# Minibinder variants against elongation factor P

Target, elongation factor P: MAIPATQMRPGMIIKHNGELHAVFSVEHRTPGNLRAFIQAKLRNLRSGAMFEHRFRSPDPIERVIVDEIPMEFLYNDGDDYYFMNTENFEQTHLKRDTLGDAVEYLTANLQITVSFFDGVAVGIELPQTVELTVVETEPGLKSATASSVTKPATLETGLVVQVPPFINEGEKIRVDTAEGAYLSRA

Starting binder: DDDRYQPPYRMSEAQFALLIARIRAFFEAGLARHPKGSPEWKTIERLMESLLARIRKRYPELQAERRRAQ

Predicted structure:
Amino acid sequence: MAIPATQMRPGMIIKHNGELHAVFSVEHRTPGNLRAFIQAKLRNLRSGAMFEHRFRSPDPIERVIVDEIPMEFLYNDGDDYYFMNTENFEQTHLKRDTLGDAVEYLTANLQITVSFFDGVAVGIELPQTVELTVVETEPGLKSATASSVTKPATLETGLVVQVPPFINEGEKIRVDTAEGAYLSRA
Amino acid sequence: DDDRYQPPYRMSEAQFALLIARIRAFFEAGLARHPKGSPEWKTIERLMESLLARIRKRYPELQAERRRAQ
């Protein structure tokens, strides 16, 4: 369905140049209040490419409505990641390429939201914070004397994050899924 | 009236049995891809049993809620 570009909002999915794009941000500009335009940052869902595009205010935008499905991650087997729809308990899988970097945050039973268009997954929403267990890091104290620095820790999903020196193997930590960064002990 | 939306918890006994069977079949397909007793096999089996235990526990709670609502 077409809407004017002035109605475009972050989080919408639009069809632009025949492909689906996620609207990451919009900025309305009114230079001298004469010729308003919308500066939008878009991500092509197929390629992952992020770019900016200027729409004139009356430009028709084809908004696409997606099905947002709550899902629970079950397990992966190679590149196949298996999920269960938590509303009807039906199972499905997504490929690693579809999930991209999100795979680094998936642990059993994690709740996510997957957006589908015409039966195809087009977006994944992770929780803002996830809890992950450290499987490898240097022991809690180095011989370093006065310097307080972070150290790398490998988590159960393979994600590597910088942690404070007091974090040990086997500890569960909270990680920011947007930045891939240590937040706190769990 | 019933203000409750129709959640999965309102399954009949027959629908619940079908759900359990579908979940088992899904996990059994995963188990078949790995040698019995391998680390992958044990992980998939453990996840299956954990999920089934959660669902079996939830089903009687839903039935008790329905009886109280009537």
């Amino acid at each position: 369905m077409a809407i004017p570009a002035t109605q475009m909002r972050p989080g919408m999915i639009i069809k632009h140049n025949g492909e689906l794009h996620a609207v990451f941000s919009v900025e309305h500009r009114t230079p001298g209040n004469l010729r308003a335009f919308i500066q939008a940052k878009l991500r092509n869902l197929r390629s992952g490419a992020m770019f900016e595009h200027r729409f004139r205010s009356p430009d028709p935008i084809e908004r696409v409505i997606v099905d947002e499905i709550p899902m629970e991650f079950l397990y992966n087997d190679g590149d196949d990641y298996y999920f269960m729809n938590t509303e009807n308990f039906e199972q499905t899988h997504l490929k690693r390429d579809t999930l991209g970097d999100a795979v680094e945050y998936l642990t059993a039973n994690l709740q996510i939201t997957v957006s589908f268009f015409d039966g195809v997954a087009v977006g994944i929403e992770l929780p803002q914070t996830v809890e992950l267990t450290v499987v490898e890091t240097e022991p809690g104290l180095k011989s370093a004397t006065a310097s307080s620095v972070t150290k790398p820790a490998t988590l159960e999903t393979g994600l590597v994050v910088q942690v404070p020196p007091f974090i040990n193997e086997g500890e569960k930590i909270r990680v920011d899924t947007a930045e891939g960064a240590y937040l706190s002990r769990a | 009236d019933d203000d409750r939306y129709q959640p999965p918890y309102r399954m009949s006994e027959a629908q619940f049995a079908l759900l359990i069977a579908r979940i088992r079949a899904f996990f059994e397909a995963g188990l078949a891809r790995h040698p019995k007793g391998s680390p992958e096999w044990k992980t998939i089996e453990r996840l299956m049993e954990s999920l089934l235990a959660r669902i079996r526990k939830r089903y009687p709670e839903l039935q008790a809620e329905r009886r109280r609502a009537q």

Nothing here is measured in a lab: the structures and the effect of each mutation are all computed predictions.

## Helices 2 and 3 near target Y75 and E72

Round 1 makes L47W in the binder's helix 3, and computed binding goes down. L47 rests against target Y75, but with tryptophan the binder cannot be placed reliably. The large ring may simply not fit. The starting binder remains the parent sequence, on which the next mutation is made.

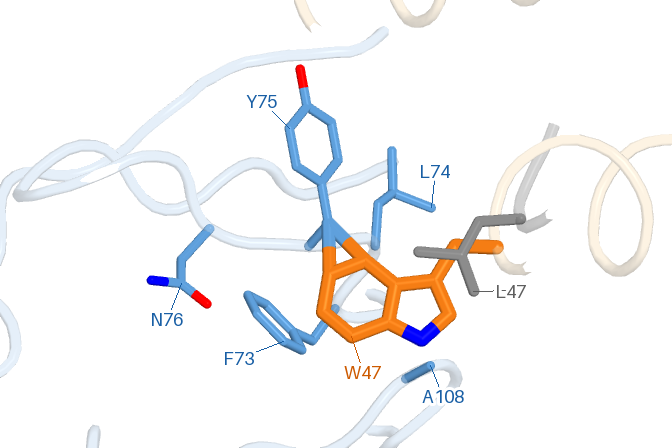
L47W near target L74, Y75 and A108, with the old side chain in gray, the new one in orange and target residues in blue. Each close-up shows one of several predicted models, with close polar atoms joined by dashes; only those that persist from model to model count as bonds in the text.

In round 2, R33K in helix 2 leaves predicted binding about the same and is not kept. Arginine forms a salt bridge with target D77 and hydrogen bonds with target Y75 and Y82. Lysine only grazes D77 and Y82, and binder R22 loses its salt bridge to target E90. A positive charge near D77 may be enough without those specific bonds.

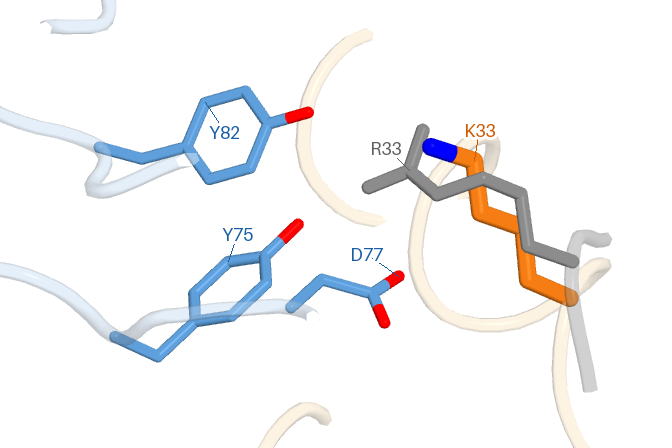
R33K beside target Y75, D77 and Y82.

Round 3 tries R54H in helix 3, which is predicted to bind worse and is dropped. R54 pairs with the carboxylate of target E72, whereas the histidine variant has no trustworthy bound structure. Histidine is shorter, stiffer and mostly uncharged, but the contacts cannot tell which difference matters.

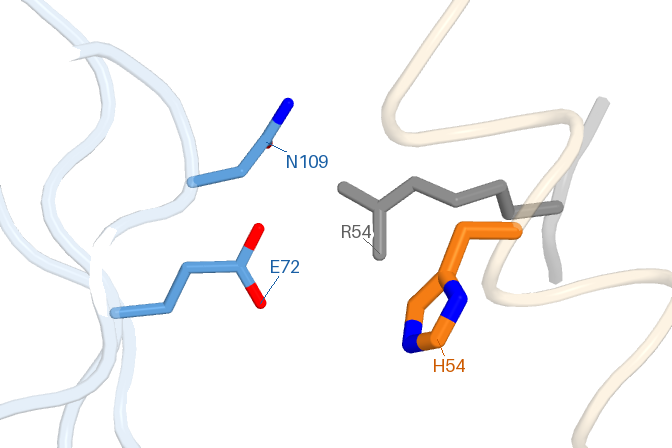
R54H with target E72 and N109.

With L47V in round 4, computed binding goes up sharply. The side chain's packing shifts from target Y75 to target L74, while the salt bridge from binder R22 to target E90 disappears. Given the tryptophan result, a plausible reading is that a smaller residue lets helix 3 sit more comfortably against this target strand. L47V enters the parent sequence.

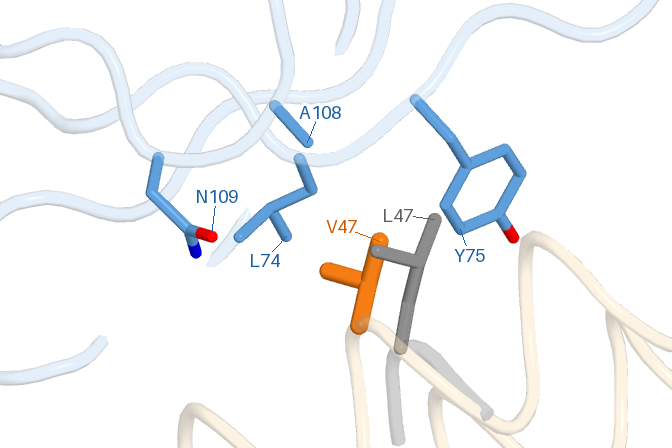
L47V among target L74, Y75, A108 and N109.

Round 5 introduces R33A, and computed binding falls. Alanine gives up the hydrogen bonds to target Y75 and Y82 and the salt bridge to target D77, which it scarcely reaches. Since lysine is tolerated on the earlier parent, this position probably needs length, positive charge or both. R33 stays.

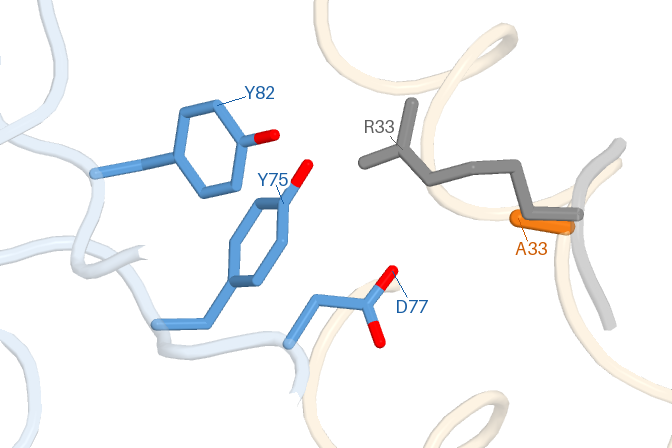
R33A facing target Y75, D77 and Y82.

## Helix 1 and the nonpolar face of helix 3

In round 6, the helix 1 mutation P8L is predicted to bind better. Proline has no lasting contact with the target, while leucine lies against target F89, an aromatic ring also met by binder M11 and L19. Binder R4 gains a salt bridge to target E72, packing against target T86 and a hydrogen bond to the backbone of target N109, although binder I55 leaves F89. The benefit may come from the added nonpolar contact, from helix 1 resettling without this proline, or both. The parent sequence now carries P8L/L47V.

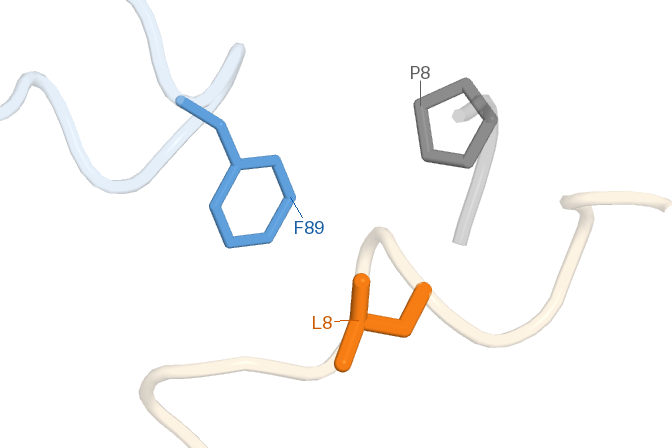
P8L next to target F89, with the old binder laid onto the new pose.

Round 7 tests I44V in helix 3, with no real change in computed binding. Valine sits against target Y75 just as isoleucine does. Both are branched and nonpolar, and the extra carbon appears dispensable. The parent sequence keeps I44.

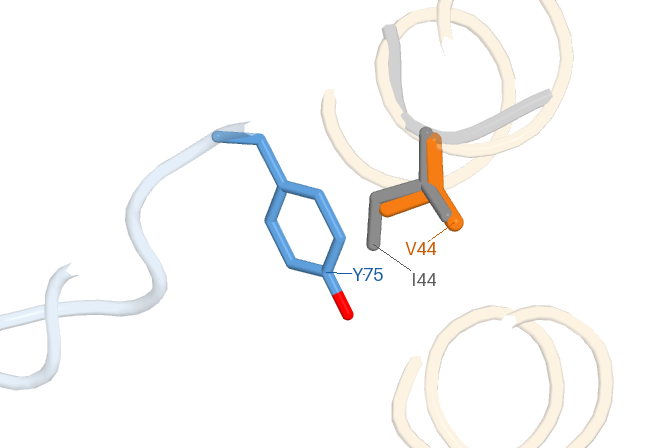
I44V against target Y75.

L51M, in round 8, is predicted to bind about as well as the parent sequence and is not adopted. Leucine at this helix 3 position contacts target M84, and the longer, more flexible methionine also reaches target E72 and L74. Touching more residues brings no evident benefit, perhaps because leucine already covers the useful nonpolar surface.

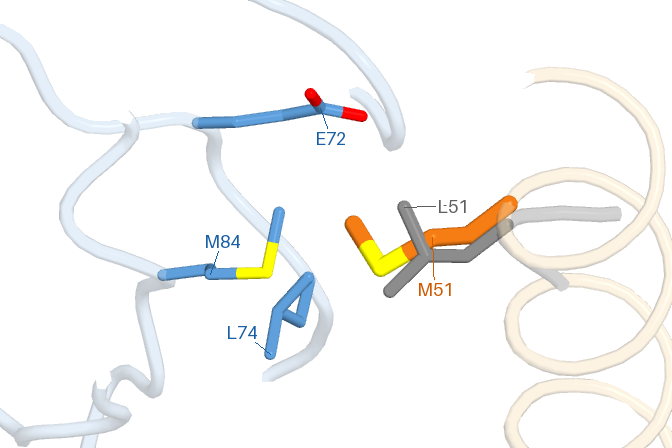
L51M with target E72, L74 and M84.

Round 9 makes R4V in helix 1, and computed binding holds steady. Arginine has a salt bridge to target E72, packs against target T86 and Q111, and hydrogen bonds to Q111 and the backbone of target N109. Valine merely brushes Q111. The contacts do not explain why losing so much costs so little, though exposed polar bonds often add little in competition with water. R4 is retained.

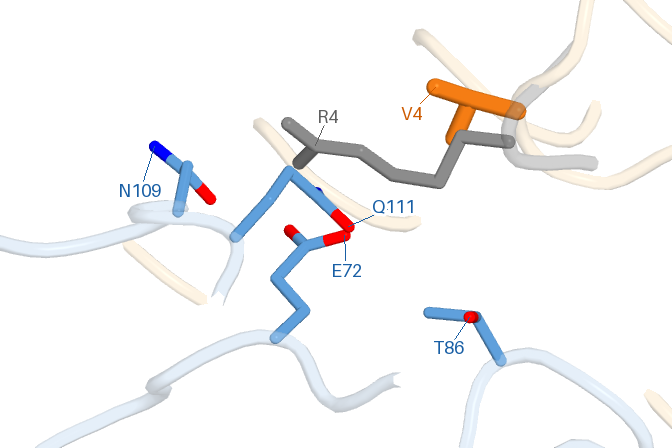
R4V near target E72, T86, N109 and Q111.

In round 10, P7G also leaves predicted binding level. The proline ring in helix 1 leans on target E87 and F89, and glycine keeps only a trace of that contact. Meanwhile, binder Y5 meets target T86 and binder I55 returns to F89, which may offset the loss. The mutation is not carried forward.

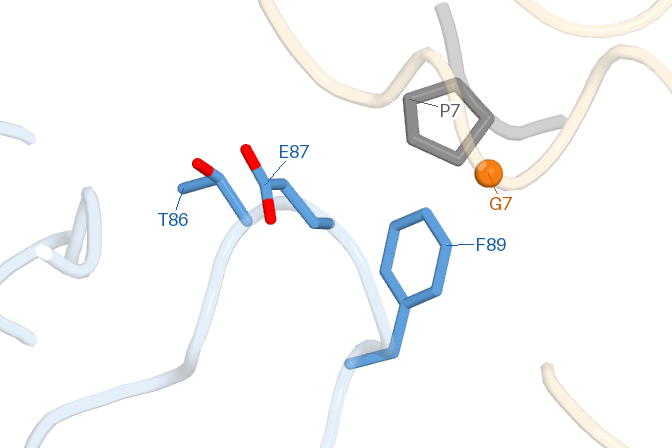
P7G alongside target T86, E87 and F89.

Round 11 tries I44S in helix 3, and computed binding goes down steeply. Isoleucine packs against the ring of target Y75, which the small, polar serine hardly reaches. Binder R4 also loses its contacts with target T86 and Q111, while binder I55 regains target F89. Because valine is tolerated, the likely requirement at position 44 is enough nonpolar bulk to cover Y75. I44 stays in the parent sequence.

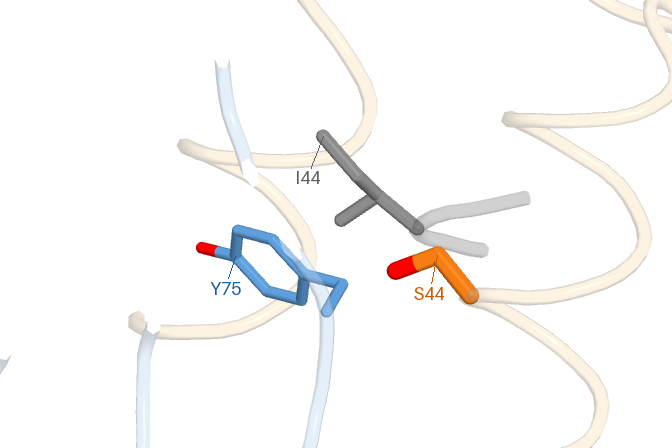
I44S beside target Y75.

## Helix 3 beside target A108 and N109

R54Q, in round 12, makes little difference to computed binding and is set aside. In this parent sequence, R54 forms a salt bridge with target E72 and both packs against and hydrogen bonds to target N109. Glutamine retains only a glancing contact with N109. Binder R4 also loses its packing on target T86 and its hydrogen bond to target Q111. The charge at position 54 seems optional here, possibly because R4 now pairs with E72 as well.

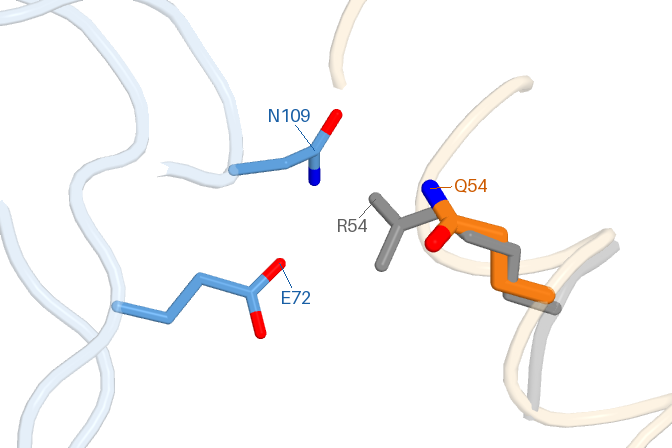
R54Q near target E72 and N109.

Round 13 makes R54M, and predicted binding is again about unchanged. Methionine preserves the packing against target N109 without arginine's polar bonds. Binder Y5 gains packing on target E72, and binder R4 loses the same contacts as in round 12. Flexible, uncharged side chains thus appear acceptable, so the histidine result may reflect either ring shape or the different parent. R54 is kept.

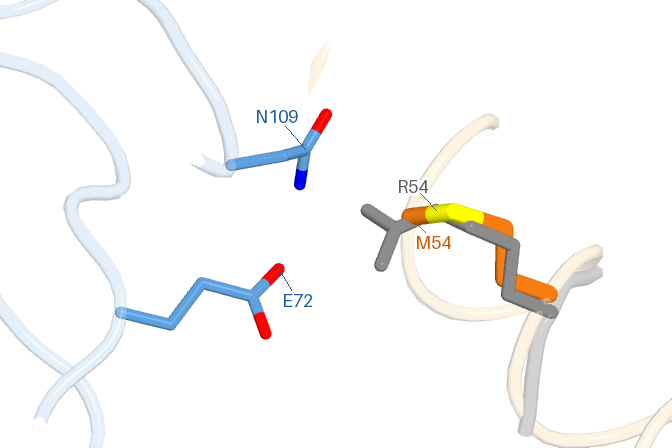
R54M facing target E72 and N109.

In round 14, V47N is predicted to bind much like the parent sequence. Asparagine trades valine's packing on target L74 for a hydrogen bond to that residue's backbone and contact with target A108. Nearby, binder F26 stops packing on target Y75 and Y82, and its backbone hydrogen bonds to Y75 instead. Binder Y5 and I23 settle against target M84, and binder R4 loses its hydrogen bond to target Q111. Valine and asparagine both take up less room than leucine or tryptophan, suggesting that size matters more than polarity here. V47 remains.

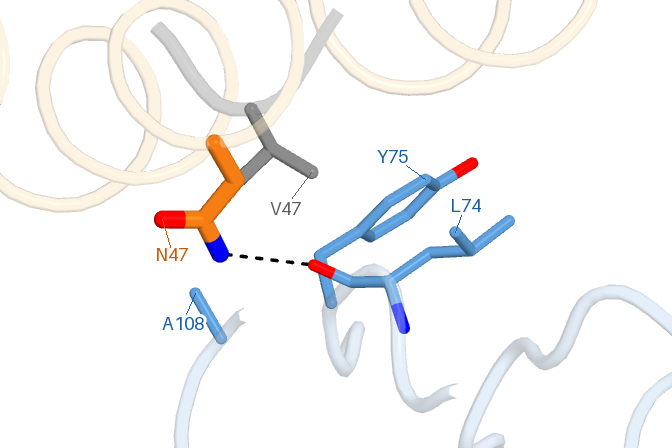
V47N among target L74, Y75 and A108.

## Along helix 2

Round 15 introduces I23Q, with no appreciable shift in computed binding. Isoleucine only skims target M84 and Q91, whereas glutamine hydrogen bonds to Q91 and the backbone of target F89. Target E90 gains a salt bridge from binder R22 and packing from binder F26, and binder Y5 reaches M84. However, F26 leaves target L74, and binder R4 stops packing on target T86 and Q111. The gains and losses may cancel, and the mutation is not kept.

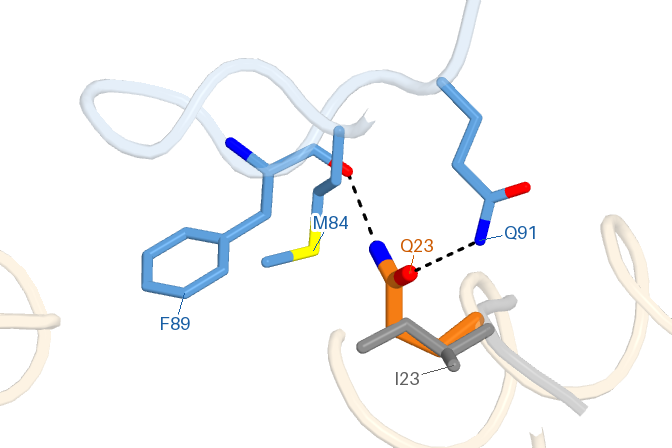
I23Q with target M84, F89 and Q91.

With A29E in round 16, computed binding stays about where it is. Neither alanine nor glutamate makes a persistent contact with the target, so the added charge probably sits in solvent. The parent sequence keeps A29.

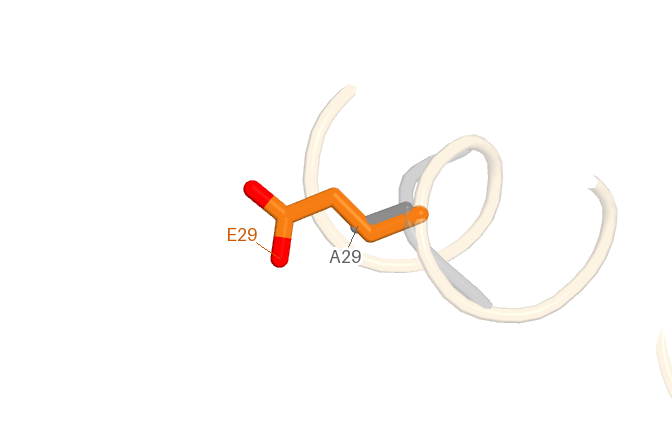
A29E, with no target residue close enough to be drawn.

## The whole interface

The best design of the series carries P8L/L47V and is predicted to bind far better than the starting binder.

Final binder: DDDRYQPLYRMSEAQFALLIARIRAFFEAGLARHPKGSPEWKTIERVMESLLARIRKRYPELQAERRRAQ

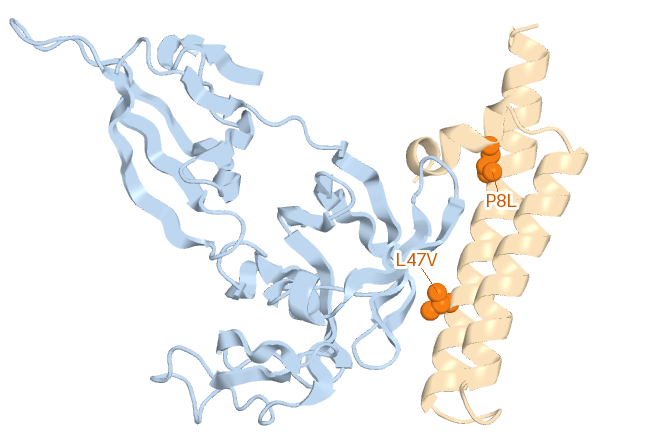
The final complex, with the target in pale blue, the binder in pale orange and the side chains changed by P8L/L47V as orange spheres.

The predictions favor a binder that covers the target's exposed nonpolar strand residues with side chains of fitting size. Around target L74 and Y75, that cover comes from binder F26, F27, I44 and V47. Position 47 does best with a compact residue, valine or asparagine, and position 44 with a branched nonpolar one, isoleucine or valine. Around target F89, leucine is favored over proline at binder position 8, alongside binder M11 and L19. Either leucine or methionine at binder position 51 serves to cover target M84. Binder M11, L19, F26 and F27 are never mutated, so their roles rest on modelled contacts alone.

Among the polar contacts, the predictions favor a long, positively charged residue at binder position 33, near target D77. The others tested are more forgiving: with P8L/L47V in place, binder R4 can become valine or R54 can become glutamine or methionine, and new hydrogen bonds from position 23 bring no net computed gain. The choices to avoid in the binder are bulk at position 47, a small polar residue at 44, alanine at 33 and, at least in the starting background, histidine at 54.